Student: The target is an Hcy-binding domain-containing protein from Alphaproteobacteria: MTRLEQLTTSARPYLTDGGLETTMVFHESLELPEFAAFTLLDSEEGRDALTRYYETYLKLAREARTGFVLDLPTWRANSEWGRVMGLGEKDIRRINRDAVAFCTRIRDEWETAELPIVINGVVGPSGDGYVVGDALSPEKSESRHRVQAEAYAEGGVDIVTAVTMTHSGEAIGIARAAIKARLPFSIGFTVETDGKLPSGETIGEAIRATEDATDGAAVSFMINCAHPTHFMDELAGEWTGRIGAIRANASRKSHEELDAAEELDDGDPEEFGQLYSAFAPKLPNLRVIGGCCGTDHRHVGCASAHFHGTVAA

The starting minibinder is: QELTKKEKKLLKYLKKMFKKSKENPSPGFSKKFAQNQADYFLFYAKRNGGNKELLKRIKKIYKEYM

A model of the two together, with the target as the first chain:
């Protein structure tokens, strides 16, 4: 049984990490040029910070007696962000292969029969995950992400995941790049406070569009970088069986609401965890839980405690 | 309350990010992106015992550069 097959058939969902970039900036006081976590691989300090970050979550997975999906720090390691940072195609290929090697060494140190570790090649949006902006055609998106997908195949990732997709067109392009690289893939969509993608698509519409364009080749879909309360009521219909991962944001409030608030009344790790237990009756094939923006190990720990408490050990 | 060296470094980084989003906005550094990052840092500061001066300075940066 491959590591990916073990994940997709596990009755006990695996854990993944939380908000990597915000954790590095806030907790480690590191600067991320272009908000690009892959730059941390260039220094001993950055590599040590990444190692500590991943080890914190690996300890959670071990304590929860489940597996772990190890996301590469490559959210912005594509050709467009490379161009902005003065990096060529050879650099982008090397950076992504080095990221695979770095995370594979962490797997080699930590993996056991009771802590299986899936290496996940992360692909972020061409934009920032909040604004559709210059929405890419599938063809343009495929071209932009090709080198990253090829590097993941060369490095030996278990799966590629597009994260924080704001529209189905870019998701389709990334899917095509993964298919051409002969890699399994998953697609993560973000939603606004109304439960729809920034494009205006519903989650179900975006899944259908991607499935139709790729002959159903995706391993699963994910909802990420949105608070559970923004999409919980949308989790109805046959398409929910296609959701294999949730990586929610910590805060439910809009910017305006947060700016007006004098006291923190949102993002409590325990409340976050309680919301995760509500996914069990709605998402029958949920296999991965973690956090996204604004979360840390406390949120993921509470999500684990509550969600794993709803399923048989 | 005085800001720690770590908190001063965080504020400097946040100022750089907001300045970039205002002066050279793009799909990768939209106003909404900057707003959400400010919200995350404000949230982190409140949740992790950030002092009132840090919270005040984060809010001031947001208003000054948005």
């Amino acid at each position: 049984m491959t590591r990916l097959e073990q994940l997709t058939t596990s009755a006990r969902p695996y854990l993944t990490d939380g908000g990597l970039e915000t954790t590095m900036v806030f907790h480690e006081s590191l600067e991320l040029p272009e908000f690009a976590a892959f730059t941390l691989l260039d220094s001993e300090e950055g590599r040590d910070a990444l190692t500590r970050y991943y080890e914190t979550y690996l300890k959670l997975a071990r304590e929860a007696r489940t597996g772990f999906v190890l996301d590469l720090p490559t959210w912005r390691a594509n050709s467009e962000w490379g161009r902005v940072m003065g990096l060529g195609e050879k650099d982008i290929r090397r950076i992504n292969r080095d990221a695979v090697a770095f995370c594979t060494r962490i797997r080699d140190e930590w993996e056991t029969a009771e802590l299986p570790i899936v290496i996940n090649g992360v692909v972020g949006p061409s934009g920032d995950g909040y604004v559709v902006g210059d929405a890419l055609s599938p063809e343009k998106s495929e071209s932009r992400h090709r080198v990253q997908a090829e590097a993941y195949a060369e490095g030996g990732v278990d799966i590629v995941t597009a994260v924080t997709m704001t529209h189905s067109g870019e998701a389709i392009g990334i899917a095509r790049a993964a298919i051409k690289a002969r890699l399994p893939f998953s697609i993560g969509f973000t939603v606004e406070t109304d439960g729809k993608l920034p494009s205006g698509e519903t989650i179900g519409e975006a899944i259908r569009a991607t499935e139709d364009a790729t002959d159903g080749a995706a391993v699963s879909f994910m909802i990420n970088c949105a608070h559970p309360t923004h999409f919980m009521d949308e989790l109805a219909g046959e398409w929910t069986g296609r959701i294999g991962a949730i990586r929610a944001n910590a805060s439910r409030k809009s910017h305006e609401e947060l700016d007006a608030a004098e006291e923190l009344d949102d993002g409590d790790p325990e409340e976050f965890g309680q919301l995760y237990s509500a996914f069990a009756p709605k998402l029958p094939n949920l296999r991965v839980i973690g956090g996204c923006c604004g979360t840390d190990h406390r949120h993921v720990g509470c999500a684990s405690a509550h969600f794993h408490g709803t399923v048989a050990a | 309350q005085e800001l720690t060296k770590k908190e001063k470094k965080l504020l400097k980084y946040l100022k750089k990010m907001f300045k970039k989003s205002k002066e050279n906005p793009s799909p990768g550094f939209s106003k909404k992106f900057a707003q959400n990052q400010a919200d995350y840092f404000l949230f982190y500061a409140k949740r992790n015992g950030g002092n009132k001066e840090l919270l005040k300075r984060i809010k001031k940066i947001y208003k000054e550069y948005m």

Every structure and binding outcome here is predicted, not measured.

In the binder's second helix, Lys32 touches target Tyr130 and forms a salt bridge with Glu192. Which way does K32I move binding?

Tutor: Downward, in the prediction, and the variant has no reliable placement on the target. Isoleucine cannot pair with Glu192, so the lost charge may be responsible.

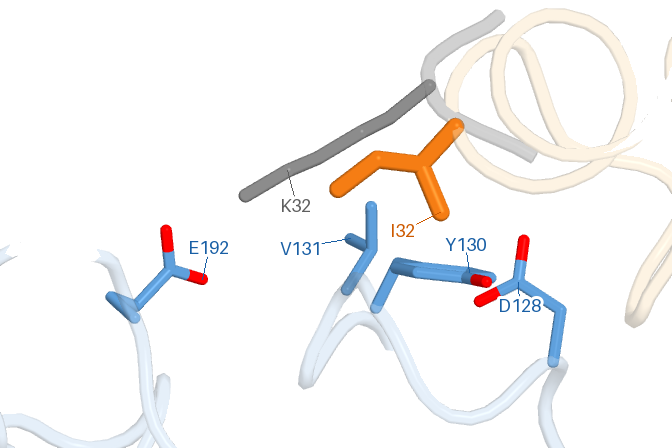
K32I overlaid on the starting pose near target Tyr130 and Glu192, with the old side chain gray, the new one orange and target residues blue. Only one of the repeated predictions is pictured each time, with dashes for its possible hydrogen bonds; the text goes by what most predictions agree on, which may be fewer bonds.

Student: Binder Leu42, in the same helix, has no consistent target contact. Which binds more strongly, L42M or the incumbent, our best design so far?

Tutor: The incumbent is predicted to. The variant's position becomes uncertain, which the contacts don't explain.

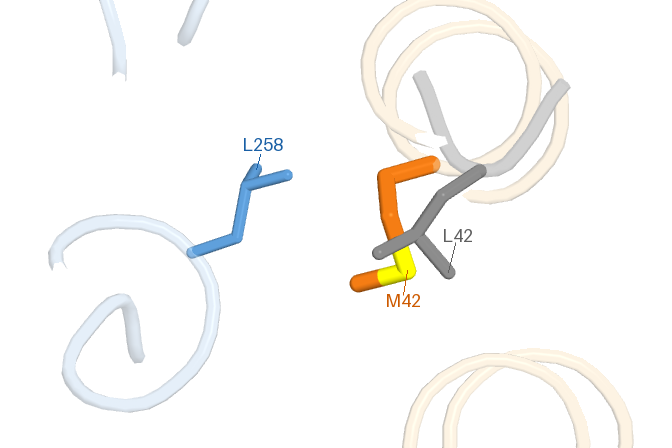
L42M beside target Leu258.

Student: Binder loop residues Pro27 and Gly28 hydrogen-bond through their backbones to target Asp128 and Arg76, respectively. In the second helix, Arg47 pairs with target Asp268, bonds to the Asp266 backbone and touches Pro269. Can P27A+G28A+R47A out-bind the incumbent?

Tutor: No, it is predicted to fall short, with no dependable binding arrangement. Alanines might reshape the loop, and the arginine's charge is gone, but we can't separate those effects.

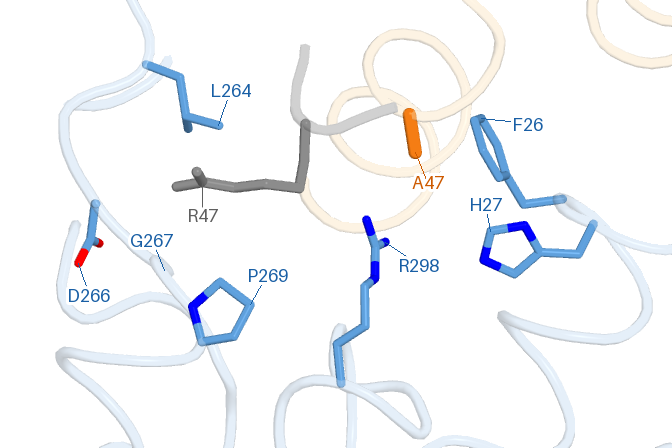
R47A overlaid on the starting pose near target Asp266, Pro269 and Arg298.

Student: Besides Pro27's bond to target Asp128, the binder has Phe33 against target Phe35, Asp128 and Tyr130. Its Tyr40 hydrogen-bonds to target Tyr130 and Asn249 and meets Cys293 and Gly294. What does P27N+F33V+Y40T do?

Tutor: It impairs predicted binding and leaves the placement unresolved. Shrinking both aromatics could leave gaps, though the loop swap may also contribute.

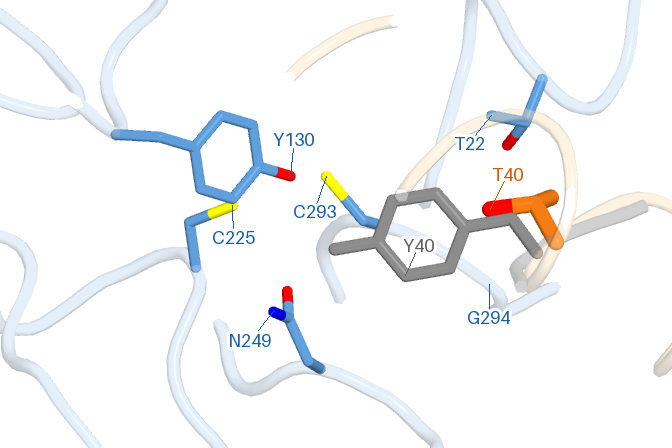
Y40T overlaid on the starting pose near target Tyr130, Asn249 and Cys293.

Student: Lys20, in the binder's first helix, forms a salt bridge with target Glu34. Does K20N shift binding either way?

Tutor: There is no clear predicted change, so the incumbent stays. Asn20 finds no lasting partner, and binder Phe43 loses touch with target Leu264. The bridge seems dispensable, perhaps because water competes for those charges.

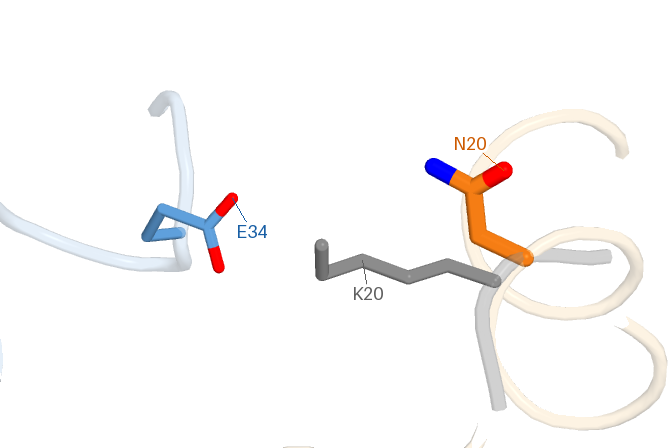
K20N beside target Glu34.

Student: Phe41, in the binder's second helix, rests against target Val25 and Phe26. How does F41R rank against the incumbent?

Tutor: The incumbent is expected to bind more strongly, and the variant gets no trustworthy placement. A charged group probably suits this greasy patch poorly.

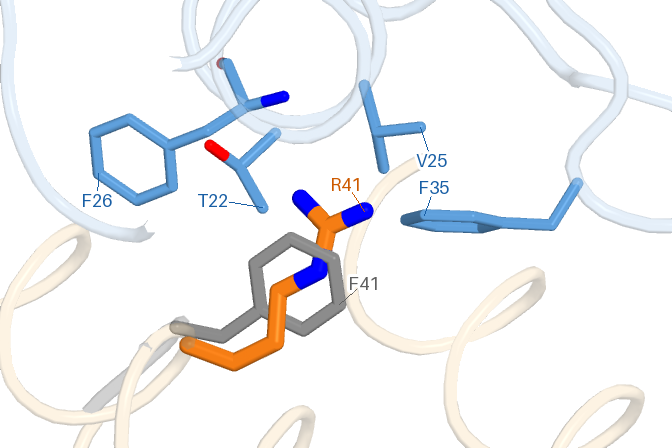
F41R overlaid on the starting pose near target Val25 and Phe26.

Student: Flanking Phe41 and its greasy patch, binder Gln37 touches target Phe35. Binder Tyr44 hydrogen-bonds to target Thr22 and the Thr295 backbone, and lies against Phe26, His27 and Gly294. Can Q37L+F41H+Y44R beat the incumbent?

Tutor: No, its computed binding is weaker and its position uncertain. Histidine and arginine make the face meeting target Phe26 more polar, a plausible cost, but no individual swap can be blamed.

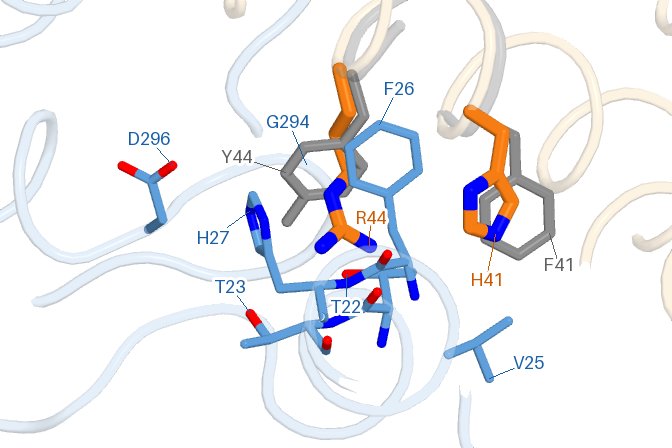
Y44R and F41H overlaid on the starting pose near target Thr22, Val25, Phe26 and His27.

Student: In the first helix, binder Lys9 hydrogen-bonds to the backbone of target Ser29. What does K9P do?

Tutor: It weakens modelled binding, and no convincing complex emerges. Proline cannot donate that bond and may also distort the helix here.

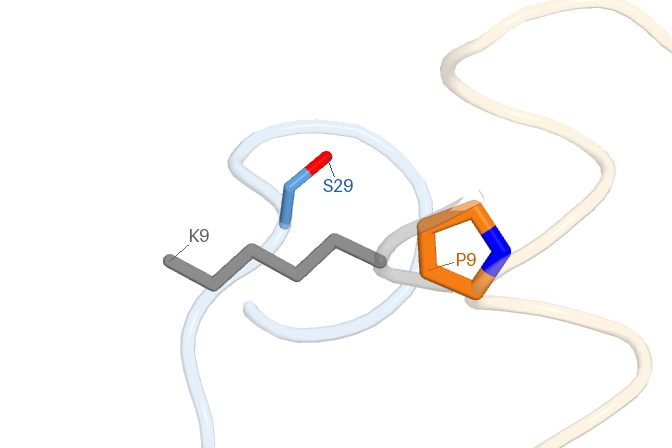
K9P beside target Ser29.

Student: Back at binder Phe41, against target Val25 and Phe26, which direction does F41M take binding?

Tutor: Neither; the prediction is about level, so the incumbent stays. Met41 retains only Phe26, which binder Tyr40 now also touches. The first helix loses its contacts with target Glu31, and binder Tyr44 its bond to Thr295. Since methionine is tolerated and arginine isn't, nonpolar bulk seems to matter more than a ring.

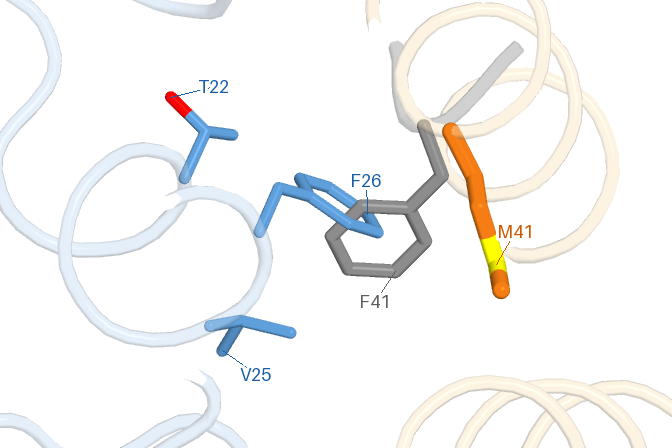
F41M beside target Thr22, Val25 and Phe26.

Student: Asp39, in the binder's second helix, hydrogen-bonds to target His255 and touches Leu258. Which is stronger, D39I or the incumbent?

Tutor: The variant appears far stronger in the prediction and becomes the incumbent. Ile39 meets target Lys253. Binder Leu42 now reaches target Leu258, Lys59 bonds to the Asp259 backbone, and Pro27 touches Gly133, although Tyr44 loses its Thr295 bond. Aspartate may have been costly to bury near target Glu256 and Asp259, whereas isoleucine sheds water easily.

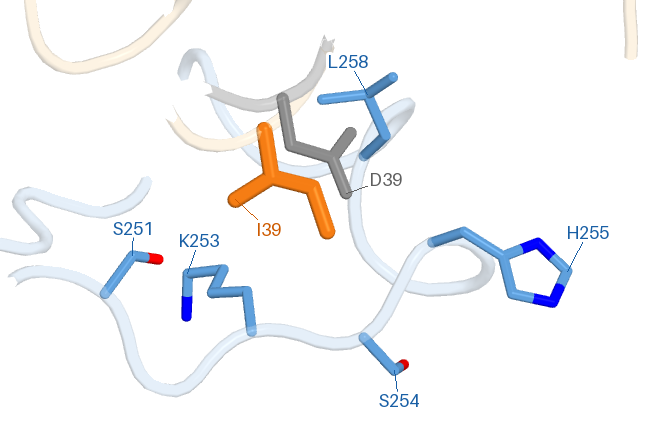
D39I beside target Lys253, His255 and Leu258.

Student: In this design, Leu10 of the first helix leans on target Phe26. Can L10P out-bind it?

Tutor: Yes, it is predicted to, and we carry it forward. Pro10 keeps Phe26 and adds target Ser29. The backbone of binder Lys6 also bonds to Ser29, Tyr13 gains target Phe35, and Tyr44 bonds to Thr22. Proline usually disrupts helices, but here it may adjust the backbone into a closer fit.

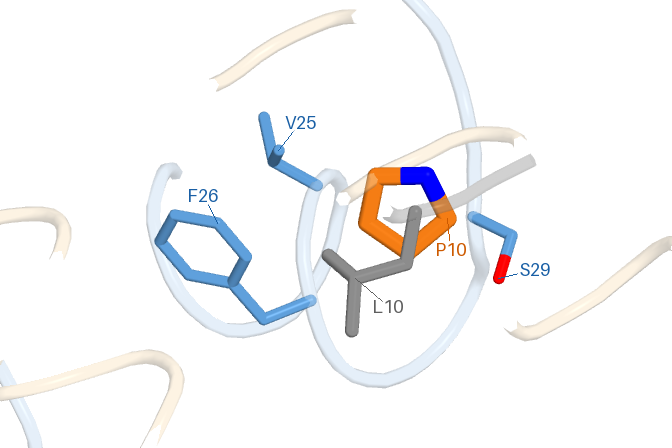
L10P beside target Val25, Phe26 and Ser29.

Student: Binder Gln37 now touches target Phe26 and Phe35. Binder Tyr40 meets target Thr22, Cys293 and Gly294 and bonds to Asn249. Binder Tyr44 bonds to target Thr22 and Thr295 and contacts Thr23, Phe26, His27 and Gly294. What does Q37M+Y40I+Y44M do?

Tutor: It enhances predicted binding, giving a new incumbent. All three new side chains touch target Thr22. Met37 keeps Phe35, and Met44 keeps Phe26, His27 and Gly294. Binder Phe41 gains target Val25 and Ala45 gains Phe26, though Pro10 slips from Ser29. Nonpolar fit may outweigh the lost tyrosine hydrogen bonds, but the credit belongs to the combination.

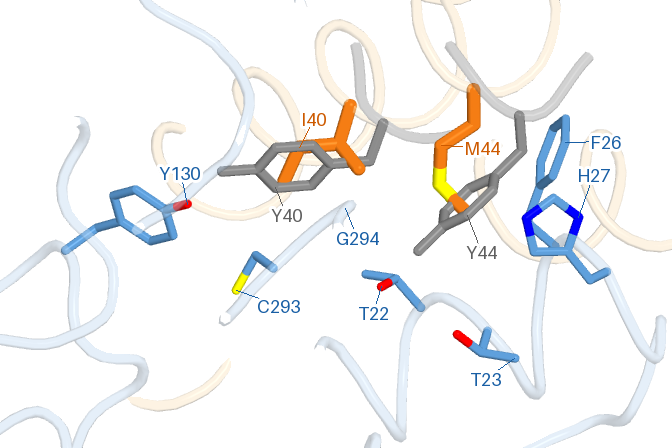
Y44M and Y40I near target Thr22, Phe26, His27 and Gly294.

Student: With binder Met44 against target Thr22, Phe26, His27 and Gly294, which way does M44I move things?

Tutor: Predicted binding deteriorates, so methionine stays. Ile44 reaches only Phe26. Despite some gains elsewhere, binder Phe41 and Ala45 lose their new contacts. Isoleucine is shorter and branches near the backbone, so it probably cannot span the site as methionine and tyrosine do.

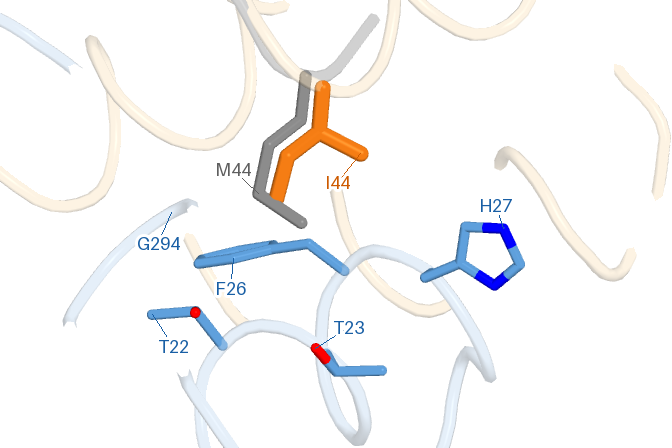
M44I beside target Thr22, Phe26, His27 and Gly294.

Student: Leu54, in the binder's third helix, only grazes target Phe26. How does L54D rank against the incumbent?

Tutor: The incumbent is predicted to bind far more strongly. Asp54 has no stable target contact, and binder Ala45 loses target Phe26, amid scattered gains and losses. These shifts hardly explain so large a drop. Leucine may help hold the binder's helices together, where a buried charge would be disruptive.

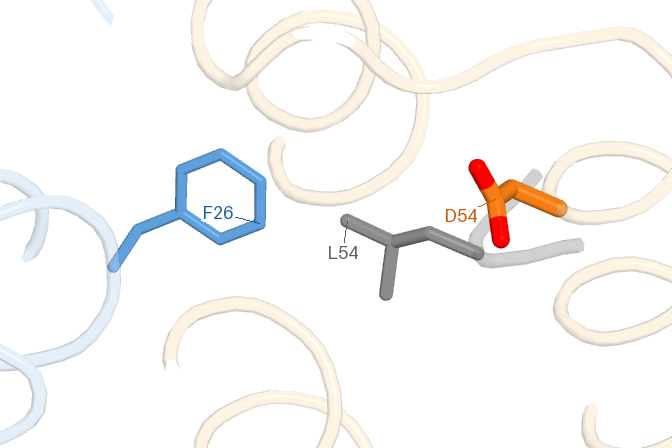
L54D beside target Phe26.

Student: Which design comes out best overall?

Tutor: The one carrying L10P+Q37M+D39I+Y40I+Y44M, with a confidently modelled interface and far better predicted binding than the start: QELTKKEKKPLKYLKKMFKKSKENPSPGFSKKFAQNMAIIFLFMAKRNGGNKELLKRIKKIYKEYM

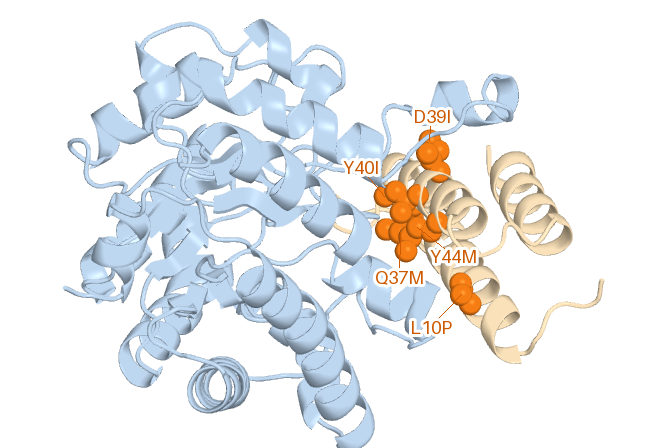
The final complex, with the target pale blue, the binder pale orange and side chains that differ from the start shown as orange spheres.

Student: What does this target want from a binder?

Tutor: The predictions favor a nonpolar second-helix face against target Thr22, Val25, Phe26 and Phe35. That means Met37 and Ile40 together with a long side chain such as Met44, and phenylalanine or methionine at 41. Binder position 39 prefers isoleucine to aspartate, the largest gain from a single swap, and ends up against target Ser254, His255 and Leu258. In the first helix, Pro10 suits target Phe26.

Around that core, they favor keeping binder Lys32 paired with target Glu192, while Lys20's salt bridge looks optional. Binder Arg47 by target Asp265 and Asp268, Phe33 by Tyr130, and the Pro27–Gly28 loop by Asp128 and Arg76 also look worth keeping, though they were changed only in groups.

In the binder, the predictions argue against arginine at 41, isoleucine at 44, proline at 9, methionine at 42 and especially aspartate at 54. Even a residue with little target contact can matter.